Researcher: The target is a barstar (barnase inhibitor) domain-containing protein from Catonella, possibly one domain of it, and the binder is a nanobody.

Target sequence: MYTKYFDLKRRAVSMEEIVIDCGEMATKAMAHSYLEGVFNLEEDSITDTDTLLEYLLSIEDSTEITFEDVDLLEINLGEYGQEILDTFEQAEQSNENIKLV

Starting design: EVQLVESGGGLVQPGGSLRLSCAASGFHFRFYAMSWVRQAPGKGLEWVSYINHKGDTINYADSVKGRFTISRDNSKNTLYLQMNSLRAEDTASYYCARVSSGTYVATVWGQGTLVTVSS

Here is the predicted structure of the unmutated complex.
């Protein structure tokens, strides 16, 4: 297992750096629960990709998001895994505060 | 449906250059590591090169290092292989491959494009 080197830049502006471990999203229910935890959301805040998009569009802090082991989304969730990626890409296109790295 | 389509192969003299392209569709290309793999006539598969999703981790087989350059353009969903200083032993069908996380094993393959290096 390779440990990614983290280059933390010390700046005055708060910047969210989020790593999404795709291995934690083994089922649709686990994906929703995991994403709620990652984004510090209340239980049942994410119930589908539309509610996920709604949240992502509401983000006001500069946020960088990295996906680890992205192939596991397709392996574990099939088409729904692709819908999740669609949702993050759509959010990046519509919300200047989000950058997928 | 997931597709990878290679192009740019052909007949070239030793010492020449070719640029292969691989057009990806049906999946979110920008998130996946990619590889080039080749198969010489009558031989097994040989891994050629790897590039991660961001393009900042790149590896080459020793046999092509210094002569081939892998690159990608995520805005065009396209993978490239620039092949310089071609040799007869580079003659092969070249395949673009989507790589499985952590194992570098391909999960999706193109149809291949034939490169023939001959005087």
């Amino acid at each position: 297992m390779y440990t990614k080197y983290f280059d933390l830049k010390r700046r005055a502006v708060s910047m969210e750096e989020i790593v999404i471990d795709c291995g934690e999203m083994a089922t649709k229910a686990m994906a929703h629960s995991y994403l709620e935890g990652v984004f510090n959301l209340e239980e049942d805040s994410i119930t589908d990709t539309d509610t996920l998009l709604e949240y992502l569009l509401s983000i006001e802090d500069s946020t960088e998001i990295t996906f680890e082991d992205v192939d596991l989304l397709e392996i574990n969730l099939g088409e729904y895994g692709q819908e999740i990626l669609d949702t993050f890409e759509q959010a990046e296109q519509s919300n200047e505060n989000i950058k997928l790295v | 449906e997931v597709q990878l389509v290679e192009s740019g192969g052909g007949l070239v003299q030793p010492g020449g250059s070719l640029r292969l392209s691989c057009a990806a569709s049906g999946f979110h290309f920008r998130f996946y590591a990619m590889s080039w793999v080749r198969q010489a006539p009558g031989k097994g598969l040989e891994w050629v090169s790897y590039i991660n999703h961001k393009g900042d981790t790149i590896n080459y087989a020793d046999s092509v290092k210094g002569r081939f350059t892998i690159s990608r353009d995520n805005s065009k969903n396209t993978l490239y292989l620039q092949m310089n200083s071609l040799r007869a032993e580079d003659t092969a069908s070249y395949y673009c491959a989507r790589v499985s996380s952590g194992t570098y094993v391909a999960t999706v393959w193109g149809q291949g494009t034939l490169v023939t290096v001959s005087s």

How does this design sit on the target?

Modeller: The prediction cannot place it with confidence. All structures and outcomes here are computed, not measured in a laboratory. Residues are numbered sequentially along each chain, without an antibody numbering scheme.

Researcher: The first candidate puts F31L in the binder's CDR1 and G102P in CDR3. How does it fare?

Modeller: It is predicted to be deleterious. The side chain at 31 shrinks and proline restricts CDR3, but neither design has a reliable pose to explain the result.

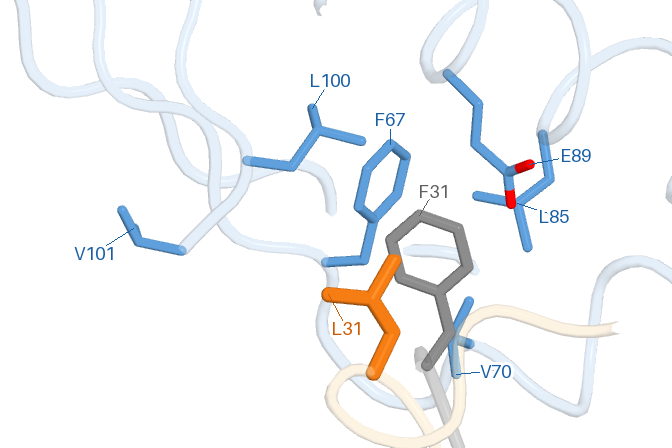
F31L near target F67, V70, L85 and L100, with the old side chain gray, the new one orange and target residues blue. Each close-up shows one of several predicted models, with close polar atoms joined by dashes; the text follows the consensus of the predictions, so the two can differ.

Researcher: What about R30H and Y32K, both in CDR1?

Modeller: The calculation disfavors them. A positive charge effectively moves along the loop and a tyrosine ring goes, with the placement still uncertain.

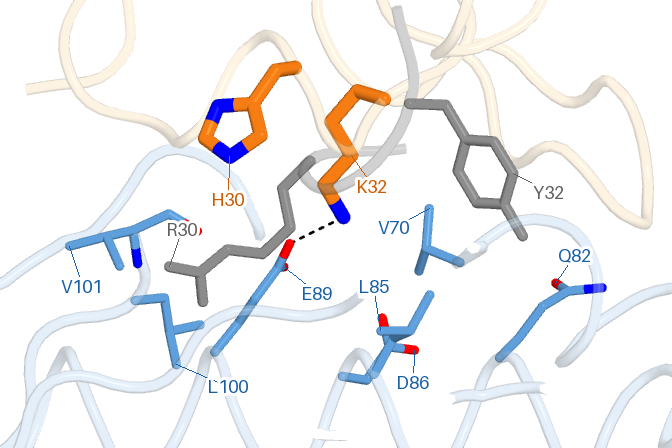
R30H and Y32K with target V70, D86, E89 and L100.

Researcher: And F31G with Y104D in CDR3?

Modeller: That pair is expected to hurt. It removes two aromatic side chains, though there are no dependable contacts to connect with the loss.

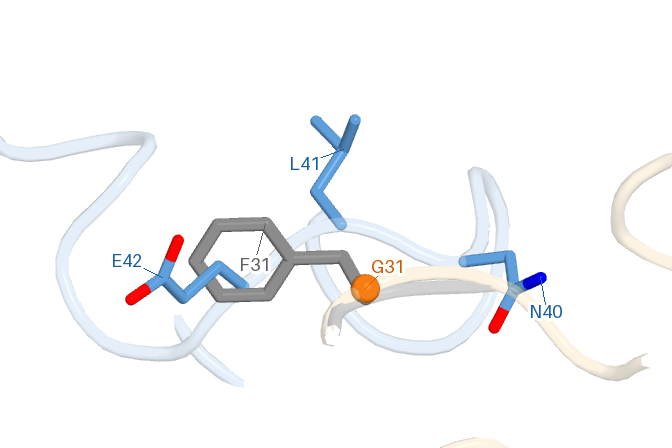
F31G near target N40, L41 and E42, with the old binder laid onto the new pose.

Researcher: How do H28G and F31I do in CDR1?

Modeller: They are computed to be unfavorable. Two rings give way to a flexible glycine and a branched side chain, and the binder remains unplaced.

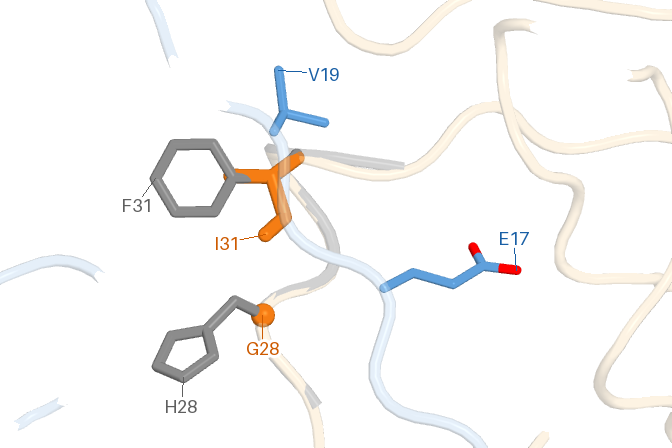
H28G and F31I near target E17 and V19, with the old binder laid onto the new pose.

Researcher: Y32Q in CDR1 with S100D in CDR3?

Modeller: Reduced affinity is expected. Extra negative charge may suit this acidic target poorly, but no trustworthy pose supports that guess.

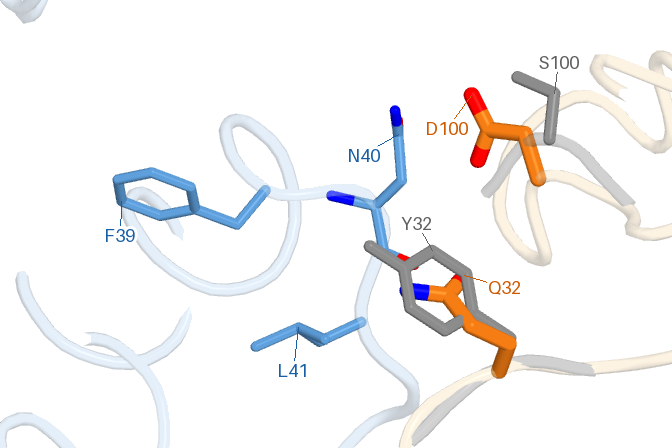
Y32Q and S100D near target F39, N40 and L41, with the old binder laid onto the new pose.

Researcher: What of H28R and R30K, which make CDR1 more basic?

Modeller: They are predicted to be deleterious. Added positive charge fails to settle the binder here, so no contacts explain the result.

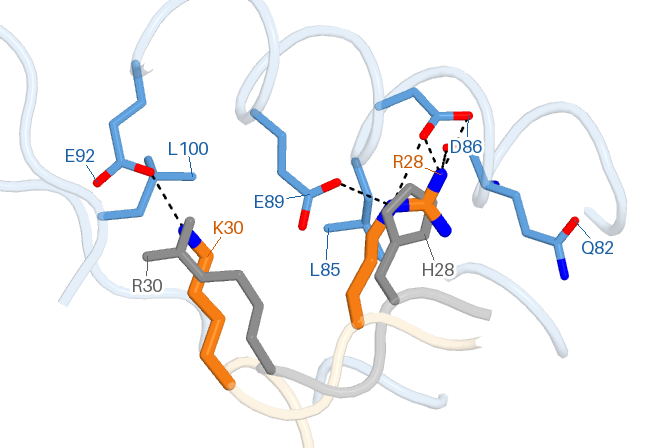
H28R and R30K with target Q82, D86, E89 and E92.

Researcher: F31Y with R98H at the base of CDR3?

Modeller: This candidate is disfavored. It adds a hydroxyl and gives up a dependable positive charge, again with no clear pose. The starting design remains the running best.

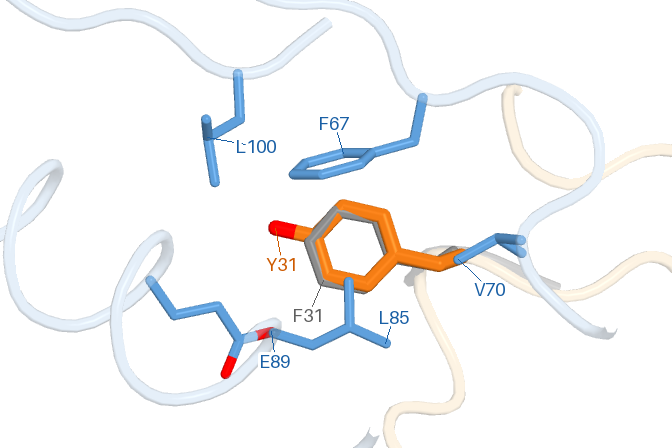
F31Y with target F67, V70, L85, E89 and L100.

Researcher: What about K54L in CDR2 with Y104G in CDR3?

Modeller: The pair is predicted to be beneficial and becomes the running best. The binder now has a confident pose, with its L54 against V101, the target's C-terminal residue. Leucine plausibly makes a better neighbor for valine than charged lysine does. Binder G104 has no persistent contact, but removing the tyrosine could matter indirectly, so neither substitution gets sole credit.

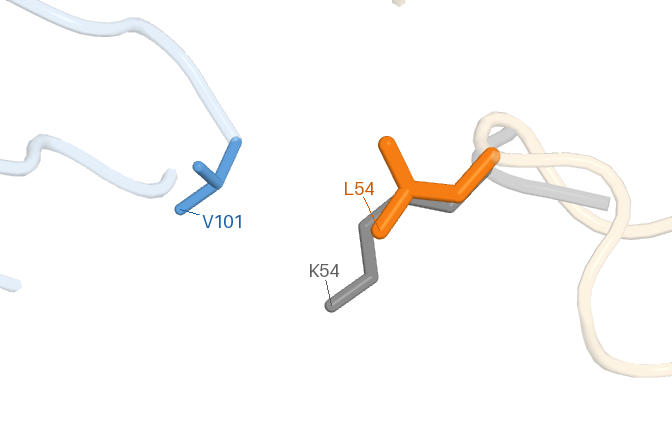
K54L beside target V101.

Researcher: On that background, what do R30Q and F31H do in CDR1?

Modeller: They are expected to reduce affinity sharply, and the pose becomes uncertain. In the running best, binder R30 forms salt bridges with target E89 and E92, lies against E89 and L100, and hydrogen-bonds to the L100 backbone. Binder F31 nestles among target F67, V70, L85, E89 and L100, a mostly hydrophobic patch. Glutamine cannot form salt bridges and histidine is more polar than phenylalanine, so either could be responsible.

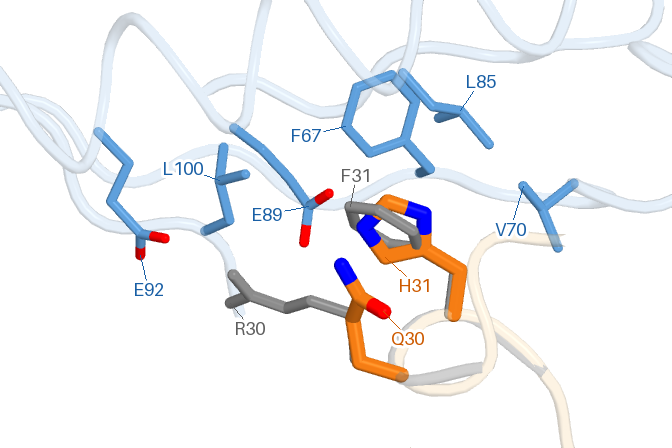
R30Q and F31H laid onto the earlier design's pose, with target F67, V70, L85, E89, E92 and L100.

Researcher: And F31Y with S100N?

Modeller: The calculation strongly disfavors them and no longer places the binder. Tyrosine keeps the ring but may push a hydroxyl into that hydrophobic patch. Binder S100 only grazes target D71, although a larger asparagine could also disturb the fit.

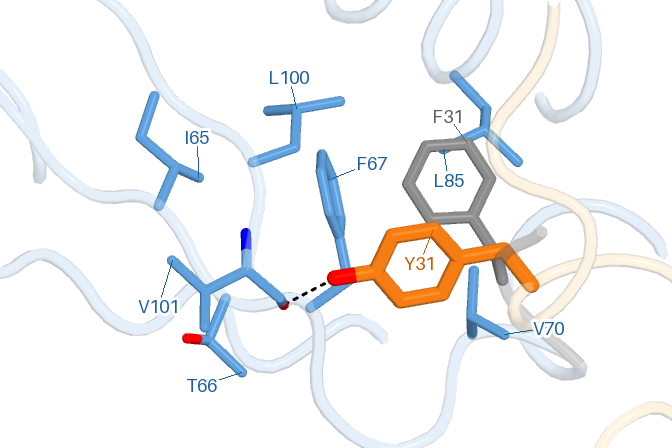
F31Y with target F67, V70, L85 and L100.

Researcher: F31H with H53F in CDR2?

Modeller: These are computed to be very unfavorable, leaving no reliable pose. Binder H53 has only a marginal contact with target V101, whereas F31 is closely surrounded. That makes the polar ring at 31 the likelier cause, though it is not tested alone.

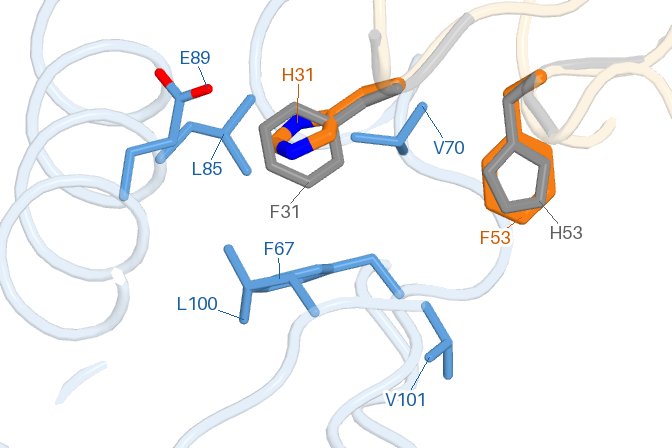
F31H and H53F laid onto the earlier design's pose, with target F67, V70, L85, L100 and V101.

Researcher: How about two tryptophans in CDR1, H28W and Y32W?

Modeller: They are expected to hurt greatly, and the pose is lost. Binder H28 hydrogen-bonds to target Q82 and D86 and rests against them and L85, while binder Y32 lies on target V70 and D71. Tryptophan may be too bulky for either spot, and it cannot copy histidine's hydrogen-bonding pattern.

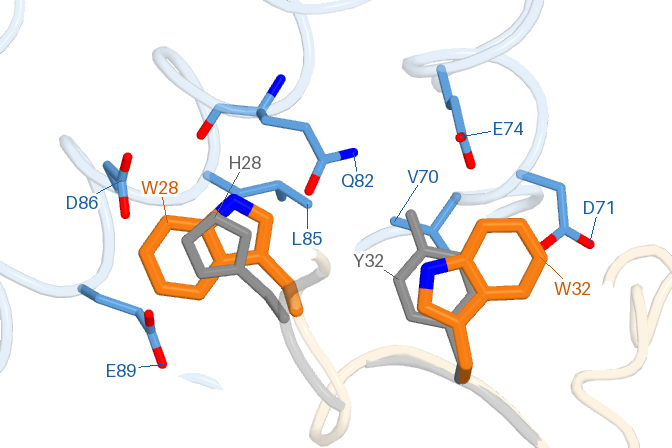
H28W and Y32W laid onto the earlier design's pose, with target V70, D71, Q82, L85 and D86.

Researcher: G102P and T103D in CDR3?

Modeller: The prediction is neutral, so the running best stays. Neither position holds a lasting contact before or after. Neighboring binder S101 gains packing against target D69 and a hydrogen bond from its backbone to D71, without a clear net benefit.

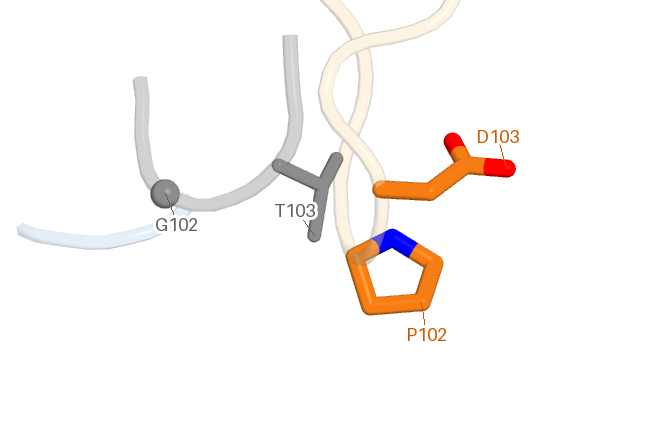
G102P and T103D, with the old binder laid onto the new pose and no target residue close enough to draw.

Researcher: What about F27Y and F31Y in CDR1?

Modeller: A large drop in affinity is expected, with no dependable pose. Binder F27 merely brushes target Q82. Every candidate containing F31Y fares worse, which suggests the hydrophobic patch tolerates a hydroxyl poorly, although a second substitution always accompanies it.

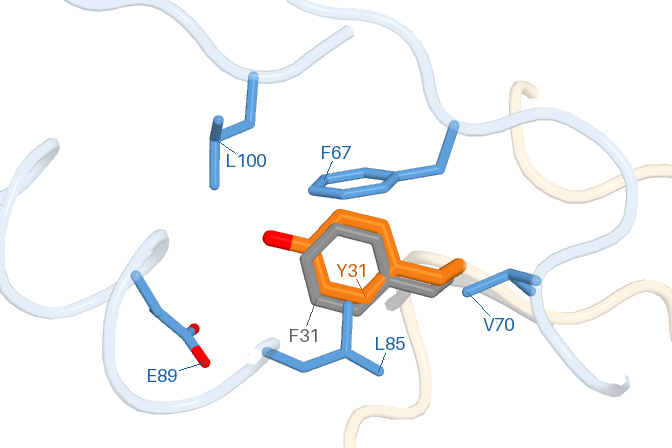
F31Y with target F67, V70, L85, E89 and L100.

Researcher: H53N in CDR2 and S101D in CDR3?

Modeller: The calculation disfavors this candidate. Binder N53 skims target V101 as histidine does. Binder S101 lightly contacts target D71, and its replacement brings a negative charge near both D69 and D71, where repulsion is plausible. Binder H28 also trades its side-chain hydrogen bonds with target Q82 and D86 for backbone-involving ones with Q82.

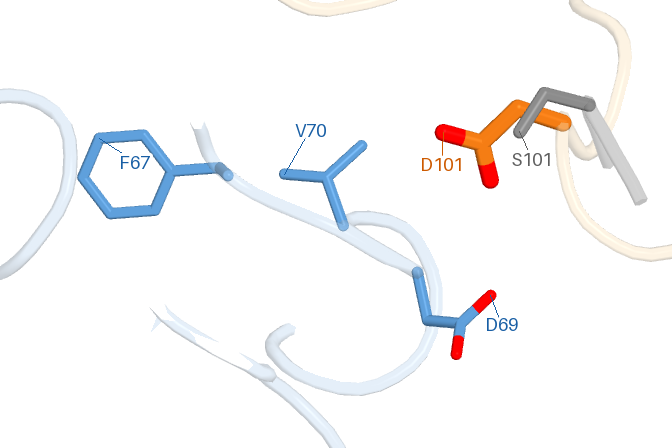
S101D with target F67, D69 and V70.

Researcher: What do S101P and G102Y do in CDR3?

Modeller: They are expected to enhance affinity greatly, and both carry forward into the running best. Where serine makes only a glancing contact, binder P101 packs against target D69 and D71. Where glycine has no steady partner, binder Y102 lies against target D69 and L72, and its backbone hydrogen-bonds to D71. Proline may steady the loop while tyrosine adds surface, all without negative charge, but their shares cannot be separated.

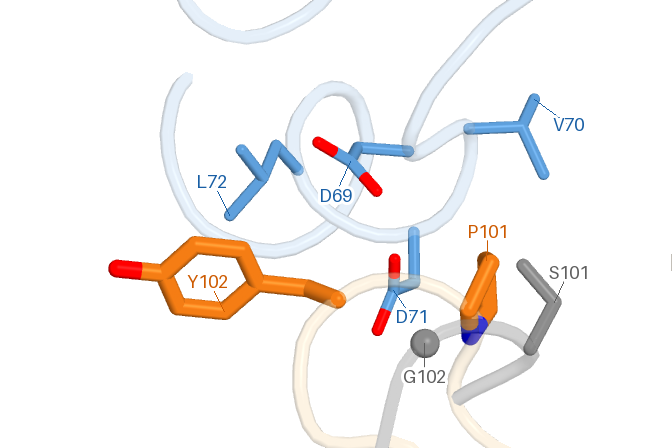
S101P and G102Y with target D69, V70, D71 and L72.

Researcher: And F31M with Y32I in CDR1?

Modeller: They are predicted to be strongly deleterious, and the placement becomes uncertain. The binder gives up the F31 ring in the hydrophobic patch and the Y32 ring over target V70 and D71. Both replacements are hydrophobic, so flat aromatic shape may matter at one or both positions.

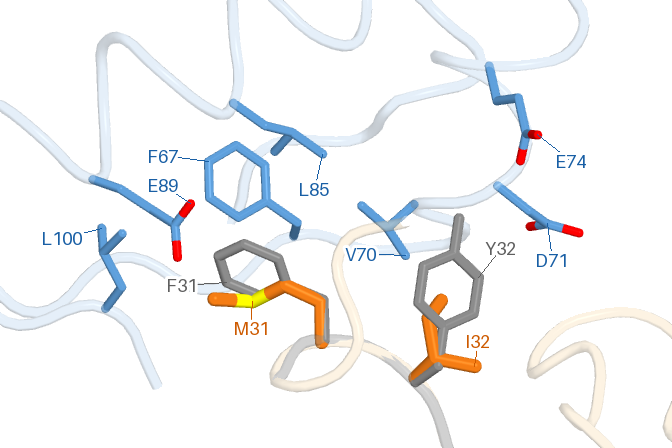
F31M and Y32I laid onto the earlier design's pose, with target F67, V70, D71, L85 and L100.

Researcher: V105T and A106L, further along CDR3?

Modeller: The calculation favors them, and they join the running best. Neither position consistently touches the target before or after, so the contacts do not explain the gain. An effect on loop shape is possible.

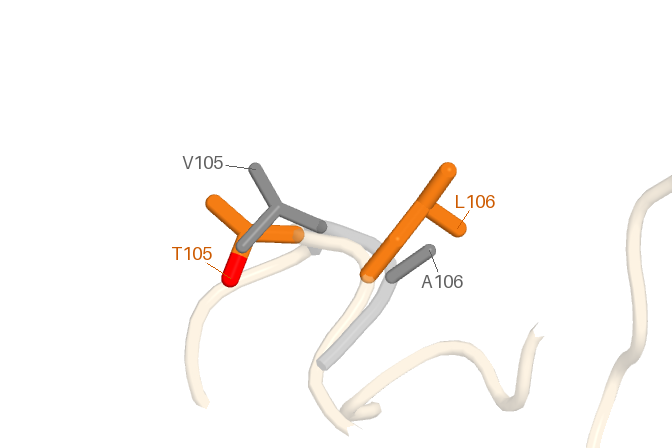
V105T and A106L, with no target residue close enough to draw.

Researcher: Which design is best overall?

Modeller: The one combining K54L, S101P, G102Y, Y104G, V105T and A106L. It is predicted to be far better than the start and has a confident interface.

Final design: EVQLVESGGGLVQPGGSLRLSCAASGFHFRFYAMSWVRQAPGKGLEWVSYINHLGDTINYADSVKGRFTISRDNSKNTLYLQMNSLRAEDTASYYCARVSPYTGTLTVWGQGTLVTVSS

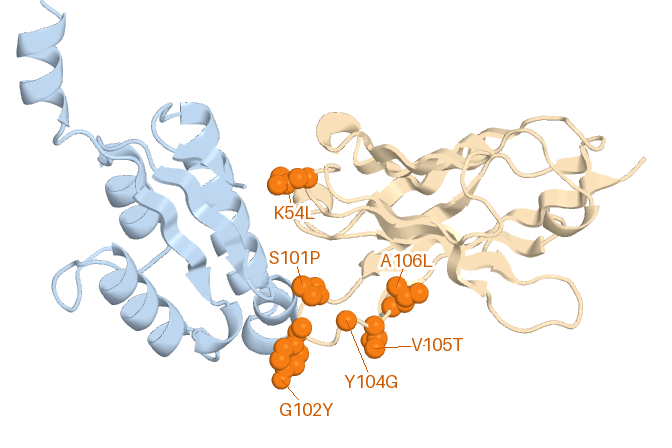
The final complex, with the target pale blue, the binder pale orange and side chains that differ from the start as orange spheres.

Researcher: What does this target want from a binder?

Modeller: The predictions favor an aromatic anchor flanked by polar partners for the target's acidic residues. In CDR1, that means phenylalanine at 31 against target F67, V70, L85 and L100, arginine at 30 pairing with E89 and E92, histidine at 28 hydrogen-bonding to Q82 and D86, and tyrosine at 32 over V70 and D71. In CDR2, leucine at 54 offers a hydrophobic partner for target V101.

In the final CDR3, binder R98 forms a salt bridge with target E74, and binder S100 hydrogen-bonds to target D71. Proline at 101 and tyrosine at 102 are favored together for covering target D69, D71 and L72.

The predictions argue against replacing binder F31, removing the charge at 30, putting tryptophans at 28 and 32, or placing an acidic side chain beside target D69 and D71. Because every candidate changes two residues, these preferences remain inferences for any single position.